Mutating a minibinder against a DUF1934 protein

The surface covered by the binder was made mostly of beta strands, rich in aliphatic and aromatic side chains, together with a few loops and a scattering of polar and charged groups. It belonged to a DUF1934 domain-containing protein from Porcincola intestinalis. All structures and binding effects described here were computed, and none was measured.

Target sequence: MNETGGTNPIMKATDTQNVTVHVRAIRQMPGGETDQMETTASGILRTRGNRRYLFYSEKSEDGAETRTVIKFDQRSAQLTRNGQISSVFVFDEAQHCRSSYTAPLTSFLVDIDTERYLLEEDEQHLRLTIHYRLSVEGSSPAGCQTEIKIRLL

Starting binder, 66 residues: MIVRVRDGRRRRAFRVRRSSSRGNRVLFEVPDAYLLVTRRPDGSLLVAKIYPHRFGSVKYLEDEPR

Structure prediction before any mutation:
């Protein structure tokens, strides 16, 4: 007996999930000094085919809210921030990203080269690891490492 | 070279590793960030501290008054 109901796309595992997001970011400096920051937020993860969309918000030290959307798959991520800032960063080992960053009082050009992009998944966690070099207005590139851990609730 | 600014009521000093100028803007490379300093038409300075590892997040600082 063929059972066609066992693969109902509408009944597929949840397309939208509540998550916790933990971001750890490290700047590597030529003299061996590092700066790091960590942030934790509540968010939403949507899955559409091979692609995932992570939504979360952060408050800056001055209380301003920034909404972040990360569209990602096994190869690349596009990070879009909106609110008092507007930016689109693309992390893809195969392409250079040049983007205009707009902030309340200023704007500047950002260049990004992605050195490593790795997405790891299991039943309850996703971990996105990105090593990249970022420059502002043609500066010396800064070595950056970012890990985004997503825990399904 | 040391660049001195104010962050609210606090004074901050940054050791500059490299700098470059273009038009009315100077970009300073400091240990954890970039400082993009823009001279406005009225002569005042806008100081933007840009964090590359925080996806380009910006914090505005003030030029240190005398």
């Amino acid at each position: 007996m063929n059972e066609t109901g066992g693969t109902n796309p509408i009944m597929k595992a949840t397309d939208t999930q509540n998550v916790t997001v933990h971001v750890r970011a490290i700047r590597q400096m030529p003299g061996g000094e590092t700066d790091q920051m960590e942030t934790t937020a509540s968010g939403i993860l949507r899955t559409r085919g091979n692609r995932r969309y992570l939504f979360y918000s952060e408050k800056s030290e001055d209380g301003a809210e920034t909404r972040t959307v990360i569209k990602f798959d096994q190869r690349s991520a596009q990070l879009t921030r909106n609110g008092q800032i507007s930016s689109v960063f693309v992390f893809d080992e195969a392409q250079h990203c040049r983007s205009s960053y707009t902030a309340p009082l200023t704007s500047f050009l950002v260049d990004i080269d992605t050195e490593r992009y790795l997405l790891e998944e299991d039943e309850q966690h996703l971990r996105l690891t990105i090593h990249y070099r970022l420059s502002v207005e043609g500066s010396s590139p800064a070595g950056c490492q970012t890990e985004i851990k997503i825990r399904l609730l | 070279m040391i660049v001195r600014v104010r962050d609210g009521r606090r004074r901050r000093a940054f050791r500059v590793r490299r700098s470059s100028s273009r038009g009315n803007r100077v970009l300073f490379e400091v240990p954890d960030a970039y400082l993009l300093v823009t001279r406005r038409p009225d002569g005042s300075l806008l100081v933007a501290k840009i964090y590359p590892h925080r996806f380009g997040s910006v914090k505005y600082l003030e030029d240190e008054p005398r």

Each round applied one or more mutations to the working design, the best binder found up to that point, and compared the result with it.

Round 1. R22S shortened an arginine in the binder's third strand that had no steady contact with the target. Through this mutation the binder's predicted affinity held steady, and it was not kept. The serine found no partner either, and a salt bridge from binder R17 to target E33 disappeared at no evident cost. Position 22 seemed to contribute little at this stage.

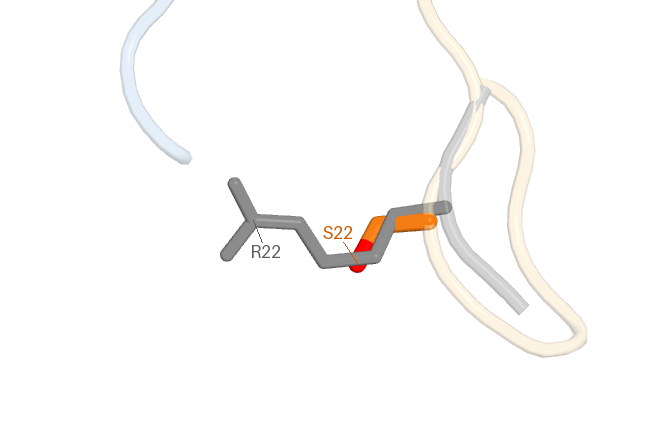
R22S, with no target residue near enough to draw; in the close-ups the old side chain is gray, the new one orange and target residues blue. The close-ups each come from a single predicted structure, whose polar contacts are dashed; the text goes by what most predictions agree on, which may be fewer bonds.

Round 2. R25A removed a fourth-strand arginine that formed a salt bridge with target E137 and a hydrogen bond to the backbone of target S107. The binder with R25A was a weaker predicted hit than the working design. The pose shifted, the alanine settled against target T106 and F108, and binder L27 and L46 lost their hold on target V136 and L105, respectively. The arginine's polar links had probably helped keep the binder in register.

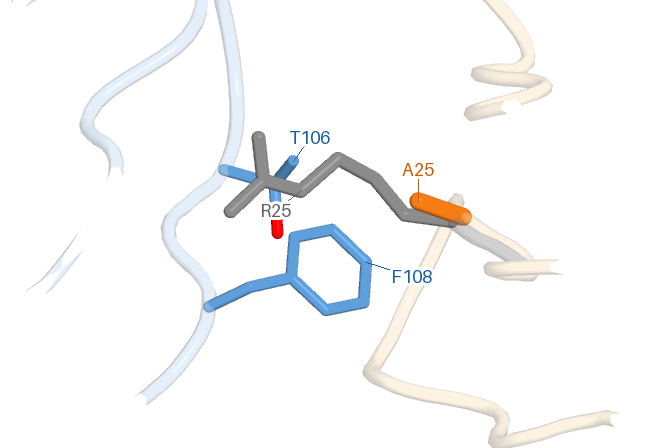
R25A beside target T106 and F108, with the old binder laid onto the new pose.

Round 3. E29L replaced a fourth-strand glutamate that hydrogen-bonded to both the side chain and the backbone of target S140. When it was applied, binding was predicted to weaken. The leucine only grazed target R27 and P30, and binder R18 also lost its bond to S140. This serine-rich loop apparently called for a hydrogen-bonding partner, which leucine cannot be.

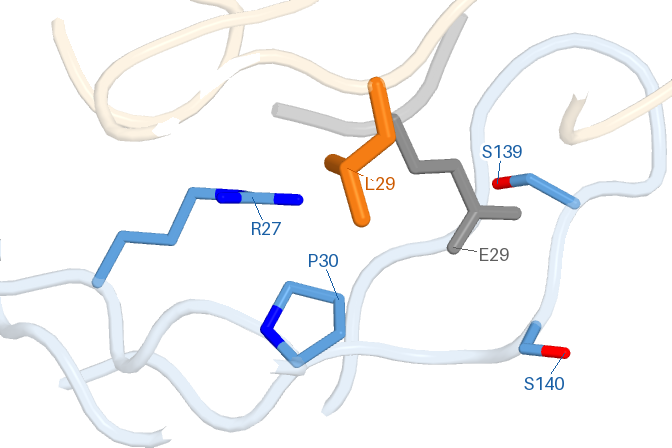
E29L with target R27, P30, S139 and S140.

Round 4. R18S and P52W came together. Binder R18, in the third strand, had bonded to target S140, while P52, in the sixth, lay against target R27, L134 and A142. The altered binder's modelled grip stayed about as it was, and the pair was dropped. In a shifted pose, the serine merely brushed target P30 and the tryptophan spread over target A25, I26, R27, D35, L134 and C144. Gains and losses may have cancelled, but the two effects could not be separated.

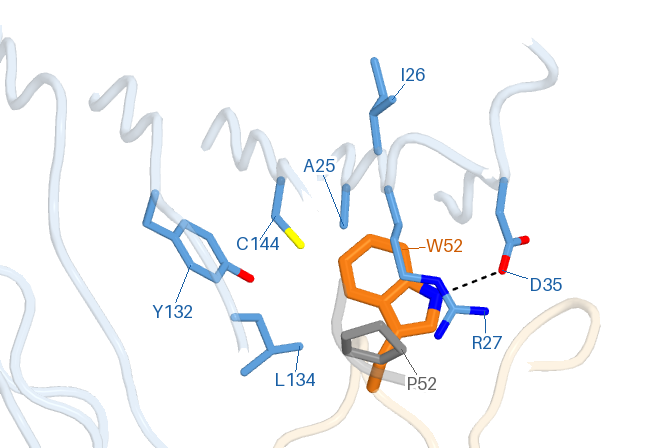
P52W among target A25, I26, R27, D35, Y132, L134 and C144.

Round 5. L46M changed a sixth-strand leucine that rested on target L105. The mutation appeared, in the model, to impair binding. Methionine still reached L105 and added target T106, so the contacts offered no clear explanation. Its more flexible chain may have fitted less snugly than branched leucine.

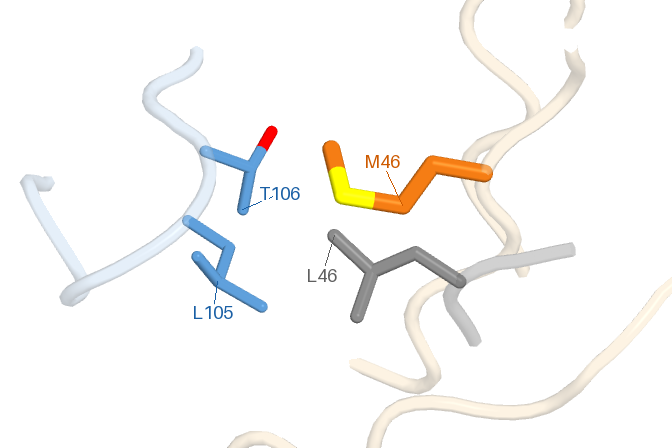
L46M next to target L105 and T106.

Round 6. K59R exchanged one positive residue for another in the seventh strand, where the lysine formed a salt bridge with target E61. Predicted affinity came through the exchange essentially unchanged, and the lysine stayed. The arginine made no lasting contact with the target, which suggested that the bridge had been worth little, as is common for charge pairs exposed to water.

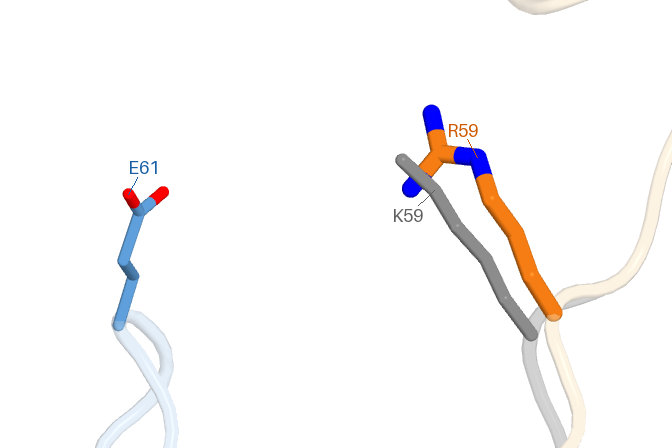
K59R near target E61.

Round 7. L36N put a small amide in place of a fifth-strand leucine that leaned on target F108. This binder was computed to be a weaker hit than the working design. The asparagine lost F108 and scarcely reached target T106, and a new salt bridge between binder R22 and target E137 did not make up the difference. The aromatic ring probably needed a nonpolar neighbour.

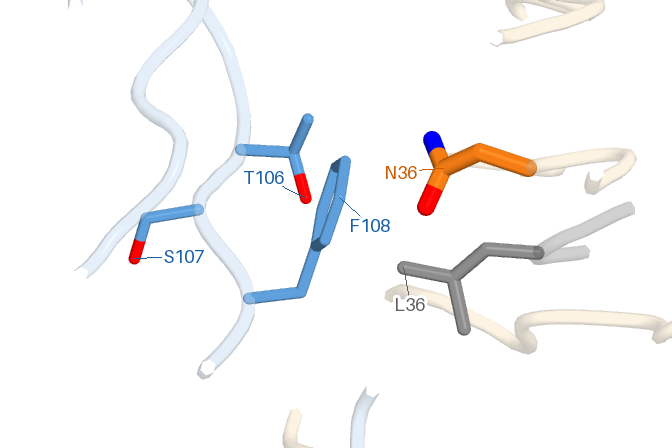
L36N with target T106, S107 and F108.

Round 8. L46S swapped the binder leucine lying against target L105 for a short, polar residue. With it applied, the interface was expected to weaken. The serine kept no steady contact, and binder Y60 slipped off target P104 in the same loop. Loss of hydrophobic cover for that loop was the likely cause.

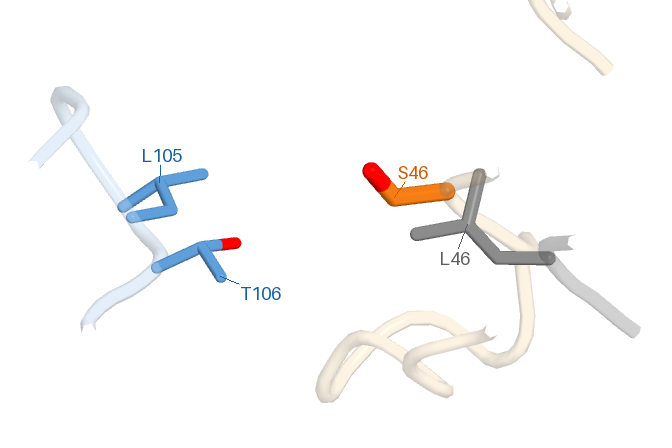
L46S beside target L105 and T106.

Round 9. L46Q altered the same partner of target L105, this time to a longer polar side chain. The binder's predicted grip was loosened greatly. Glutamine left L105 and only skimmed target T106. Taken with methionine and serine, this suggested that both leucine's shape and its nonpolar character mattered, although the contacts did not show why glutamine fared worst.

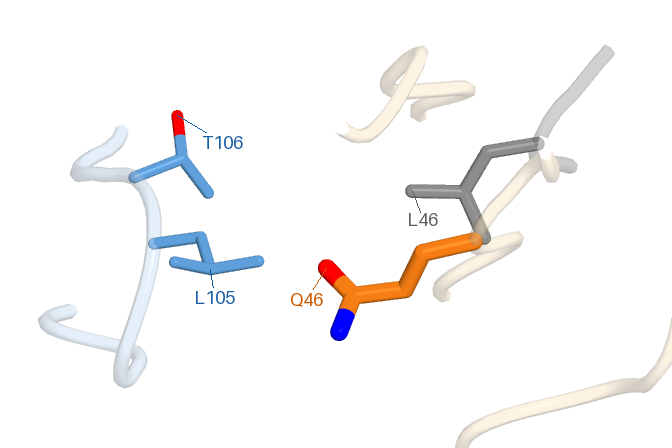
L46Q beside target L105 and T106.

Round 10. Y60E replaced a seventh-strand tyrosine that lay across target P104, L105 and T106 and hydrogen-bonded to the backbone of L105. The mutation appeared to harm predicted binding. Glutamate bonded to the backbones of L105 and T106 and touched target A103 and L105, but it lost P104. The ring's broad face was probably worth more on this loop than added hydrogen bonding.

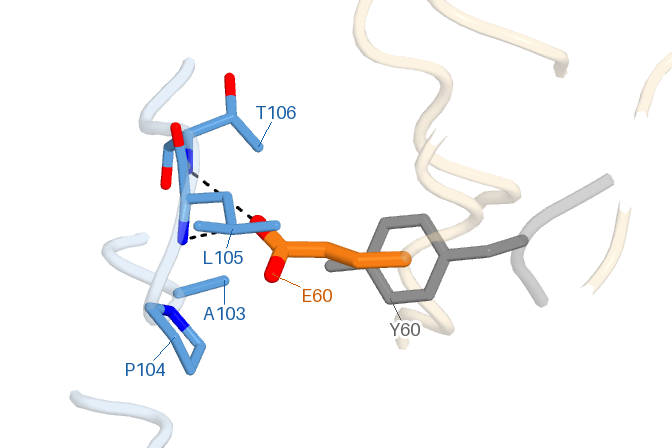
Y60E along target A103, P104, L105 and T106.

Round 11. L36H placed a polar ring where the binder's leucine met target F108. Through this change, computed affinity fell. Histidine stayed against F108 and even gained a hydrogen bond to target E137, while binder R18 lost its bond to target S140. As with asparagine, polarity seemed a poor trade here, even when the contact survived.

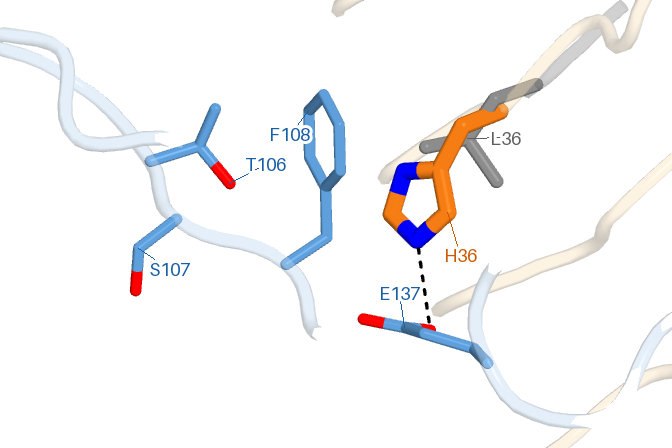
L36H with target T106, S107, F108 and E137.

Round 12. G56L added a side chain in the seventh strand, where glycine had offered only a backbone hydrogen bond to target Y101. The binder with G56L was a stronger predicted hit and became the working design. The leucine kept that bond, gained a backbone bond to target R81, and nestled among target F89, Y101, F108, V110 and L134. It most likely filled a hydrophobic pocket that glycine had left empty.

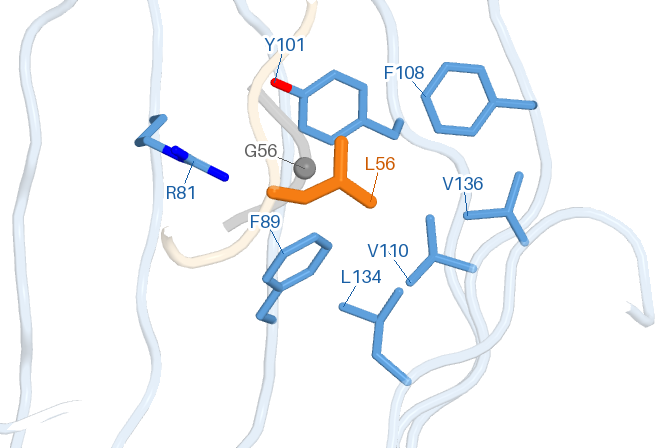
G56L among target R81, F89, Y101, F108, V110, L134 and V136.

Round 13. R54Y changed a binder loop arginine that, in the new working design, rested on target M37. When it was applied, binding was predicted to persist at about the same level, so the arginine was retained. Tyrosine touched target V23, M37, T39 and E58, hydrogen-bonded to target Y56 and E58, and made a backbone bond to target R81. Binder F55 meanwhile lost target I148. The cost of stripping water from polar groups may have offset the richer contacts.

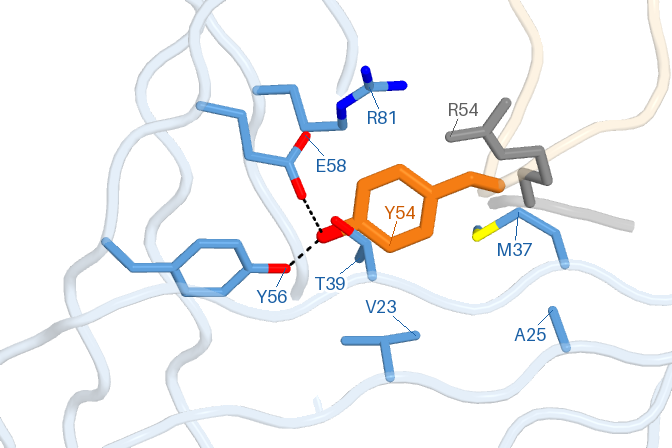
R54Y with target V23, A25, M37, T39, Y56, E58 and R81.

Round 14. F55I and V58A shrank two hydrophobic binder residues. F55, in a loop, had sat among target L79, F91, Y132, T146 and I148, and V58, in the seventh strand, against target Y101, A103 and F108. The binder's modelled grip was thereby loosened severely. Isoleucine's side chain reached only target L79 and F89, alanine hardly met Y101, and binder E29 lost a bond to target S140. An underfilled core was the probable cause, though the blame could not be divided between the mutations.

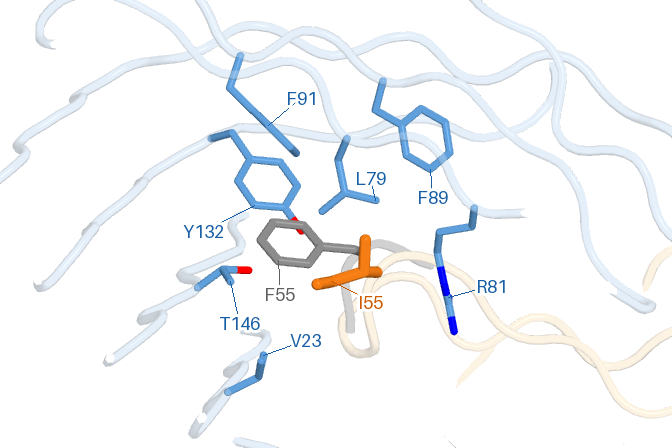
F55I among target V23, L79, R81, F89, F91, Y132 and T146.

Round 15. L36E and R40Y both fell in the binder's fifth strand, where L36 contacted target F108 and R40 just brushed target L105. Together they appeared to impair predicted binding drastically. The complex could not be placed with confidence, so no new contacts could be read. A charge beside F108 and near target E137 would plausibly be unwelcome, in keeping with the other polar residues at position 36, but R40Y was never tried alone.

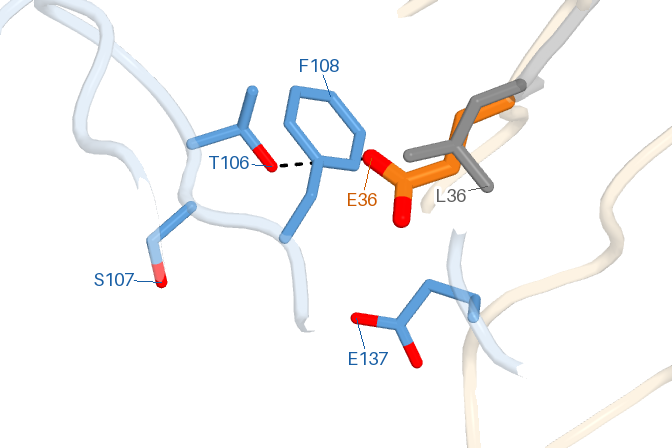
L36E with target T106, S107, F108 and E137.

Round 16. E29L and L46W replaced the binder's partners for target S140 and L105, respectively. With this pair, predicted affinity dropped. The leucine lay against target P30 with no bonds to S140, and the tryptophan remained on L105. Since E29L had already been unfavourable alone, it might have accounted for the decline, leaving the tryptophan's own effect unknown.

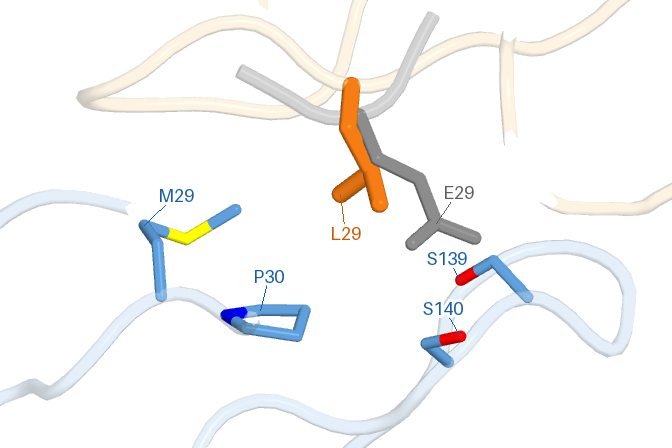
E29L with target M29, P30, S139 and S140.

Round 17. R10A and H53G each trimmed a binder side chain. R10, in the second strand, had no steady target contact, and H53, in a loop, pressed against target R27 and M37. This binder was a stronger computed hit than the working design and replaced it. The alanine remained uninvolved, and the glycine sat lightly near target A25, R27, M37, Y132 and C144. Binder P31 gained a backbone-to-backbone hydrogen bond with target E33, and binder Y51 came to rest on R27. Glycine may have relieved crowding or let the loop turn more easily, but neither mutation could be credited separately.

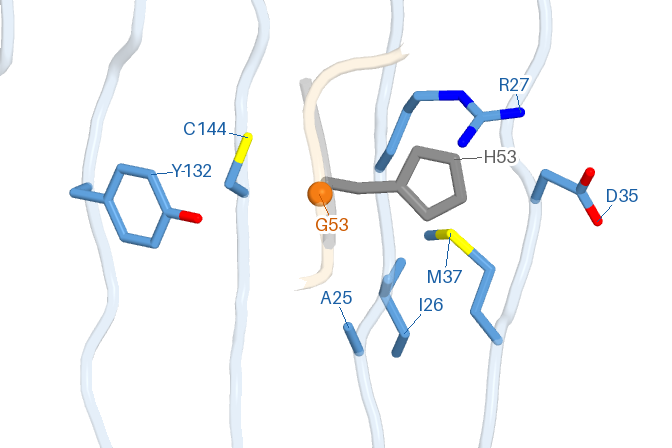
H53G near target A25, I26, R27, D35, M37, Y132 and C144.

Round 18. Y51A cut back the sixth-strand tyrosine that now lay against target R27. When it was applied, binding was predicted to strengthen, and the mutation was kept. Alanine made only glancing contact with R27, while binder R54 gained a backbone bond to target R81 and binder D32 lost one to R27. The contacts did not fully explain the gain; removing the ring perhaps let the adjoining loop seat better.

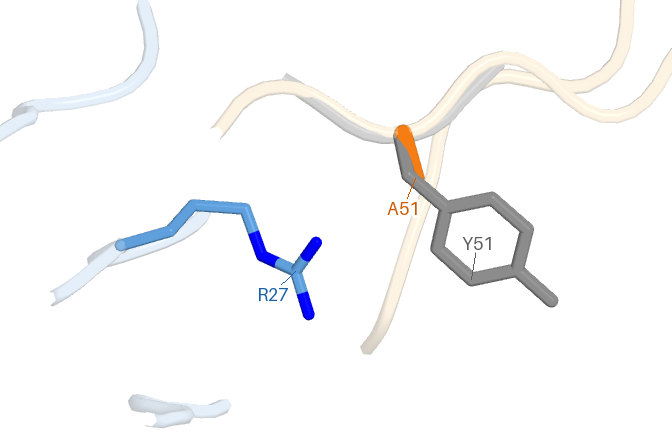
Y51A beside target R27.

The best design overall carried R10A, Y51A, H53G and G56L. It was predicted to bind far better than the starting binder, with a confidently modelled interface.

Final binder: MIVRVRDGRARRAFRVRRSSSRGNRVLFEVPDAYLLVTRRPDGSLLVAKIAPGRFLSVKYLEDEPR

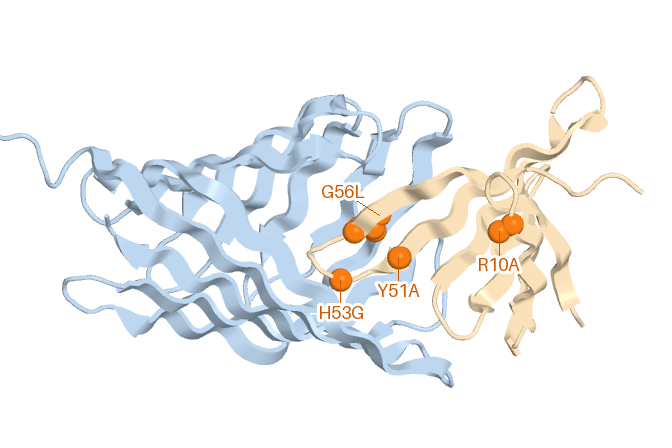
The whole final complex, with the target pale blue, the binder pale orange and the side chains that differ from the start as orange spheres.

For this target, the predictions favoured a well-filled hydrophobic centre. Binder position 56 did better with leucine than glycine in the pocket lined by target F89, Y101, F108 and L134, flanked by phenylalanine at 55 and valine at 58. They also favoured leucine at binder position 36 against target F108, and leucine at 46 and tyrosine at 60 over the target's L105 loop. At the polar rim, they preferred arginine at binder position 25 for target E137 and the S107 backbone, and glutamate at 29 for target S140. Binder Y34 and I50 also lay in the interface but were never varied.

Near target R27, the predictions favoured small residues: alanine at binder position 51 and, less certainly, glycine at 53. Binder positions 22, 54 and 59 tolerated the substitutions tried. The changes to avoid were polar residues at binder positions 36 and 46, methionine at 46, glutamate at 60, shrinking 55 and 58 together, and removing the polar anchors at 25 and 29. Added contacts alone were no guarantee of better predicted binding.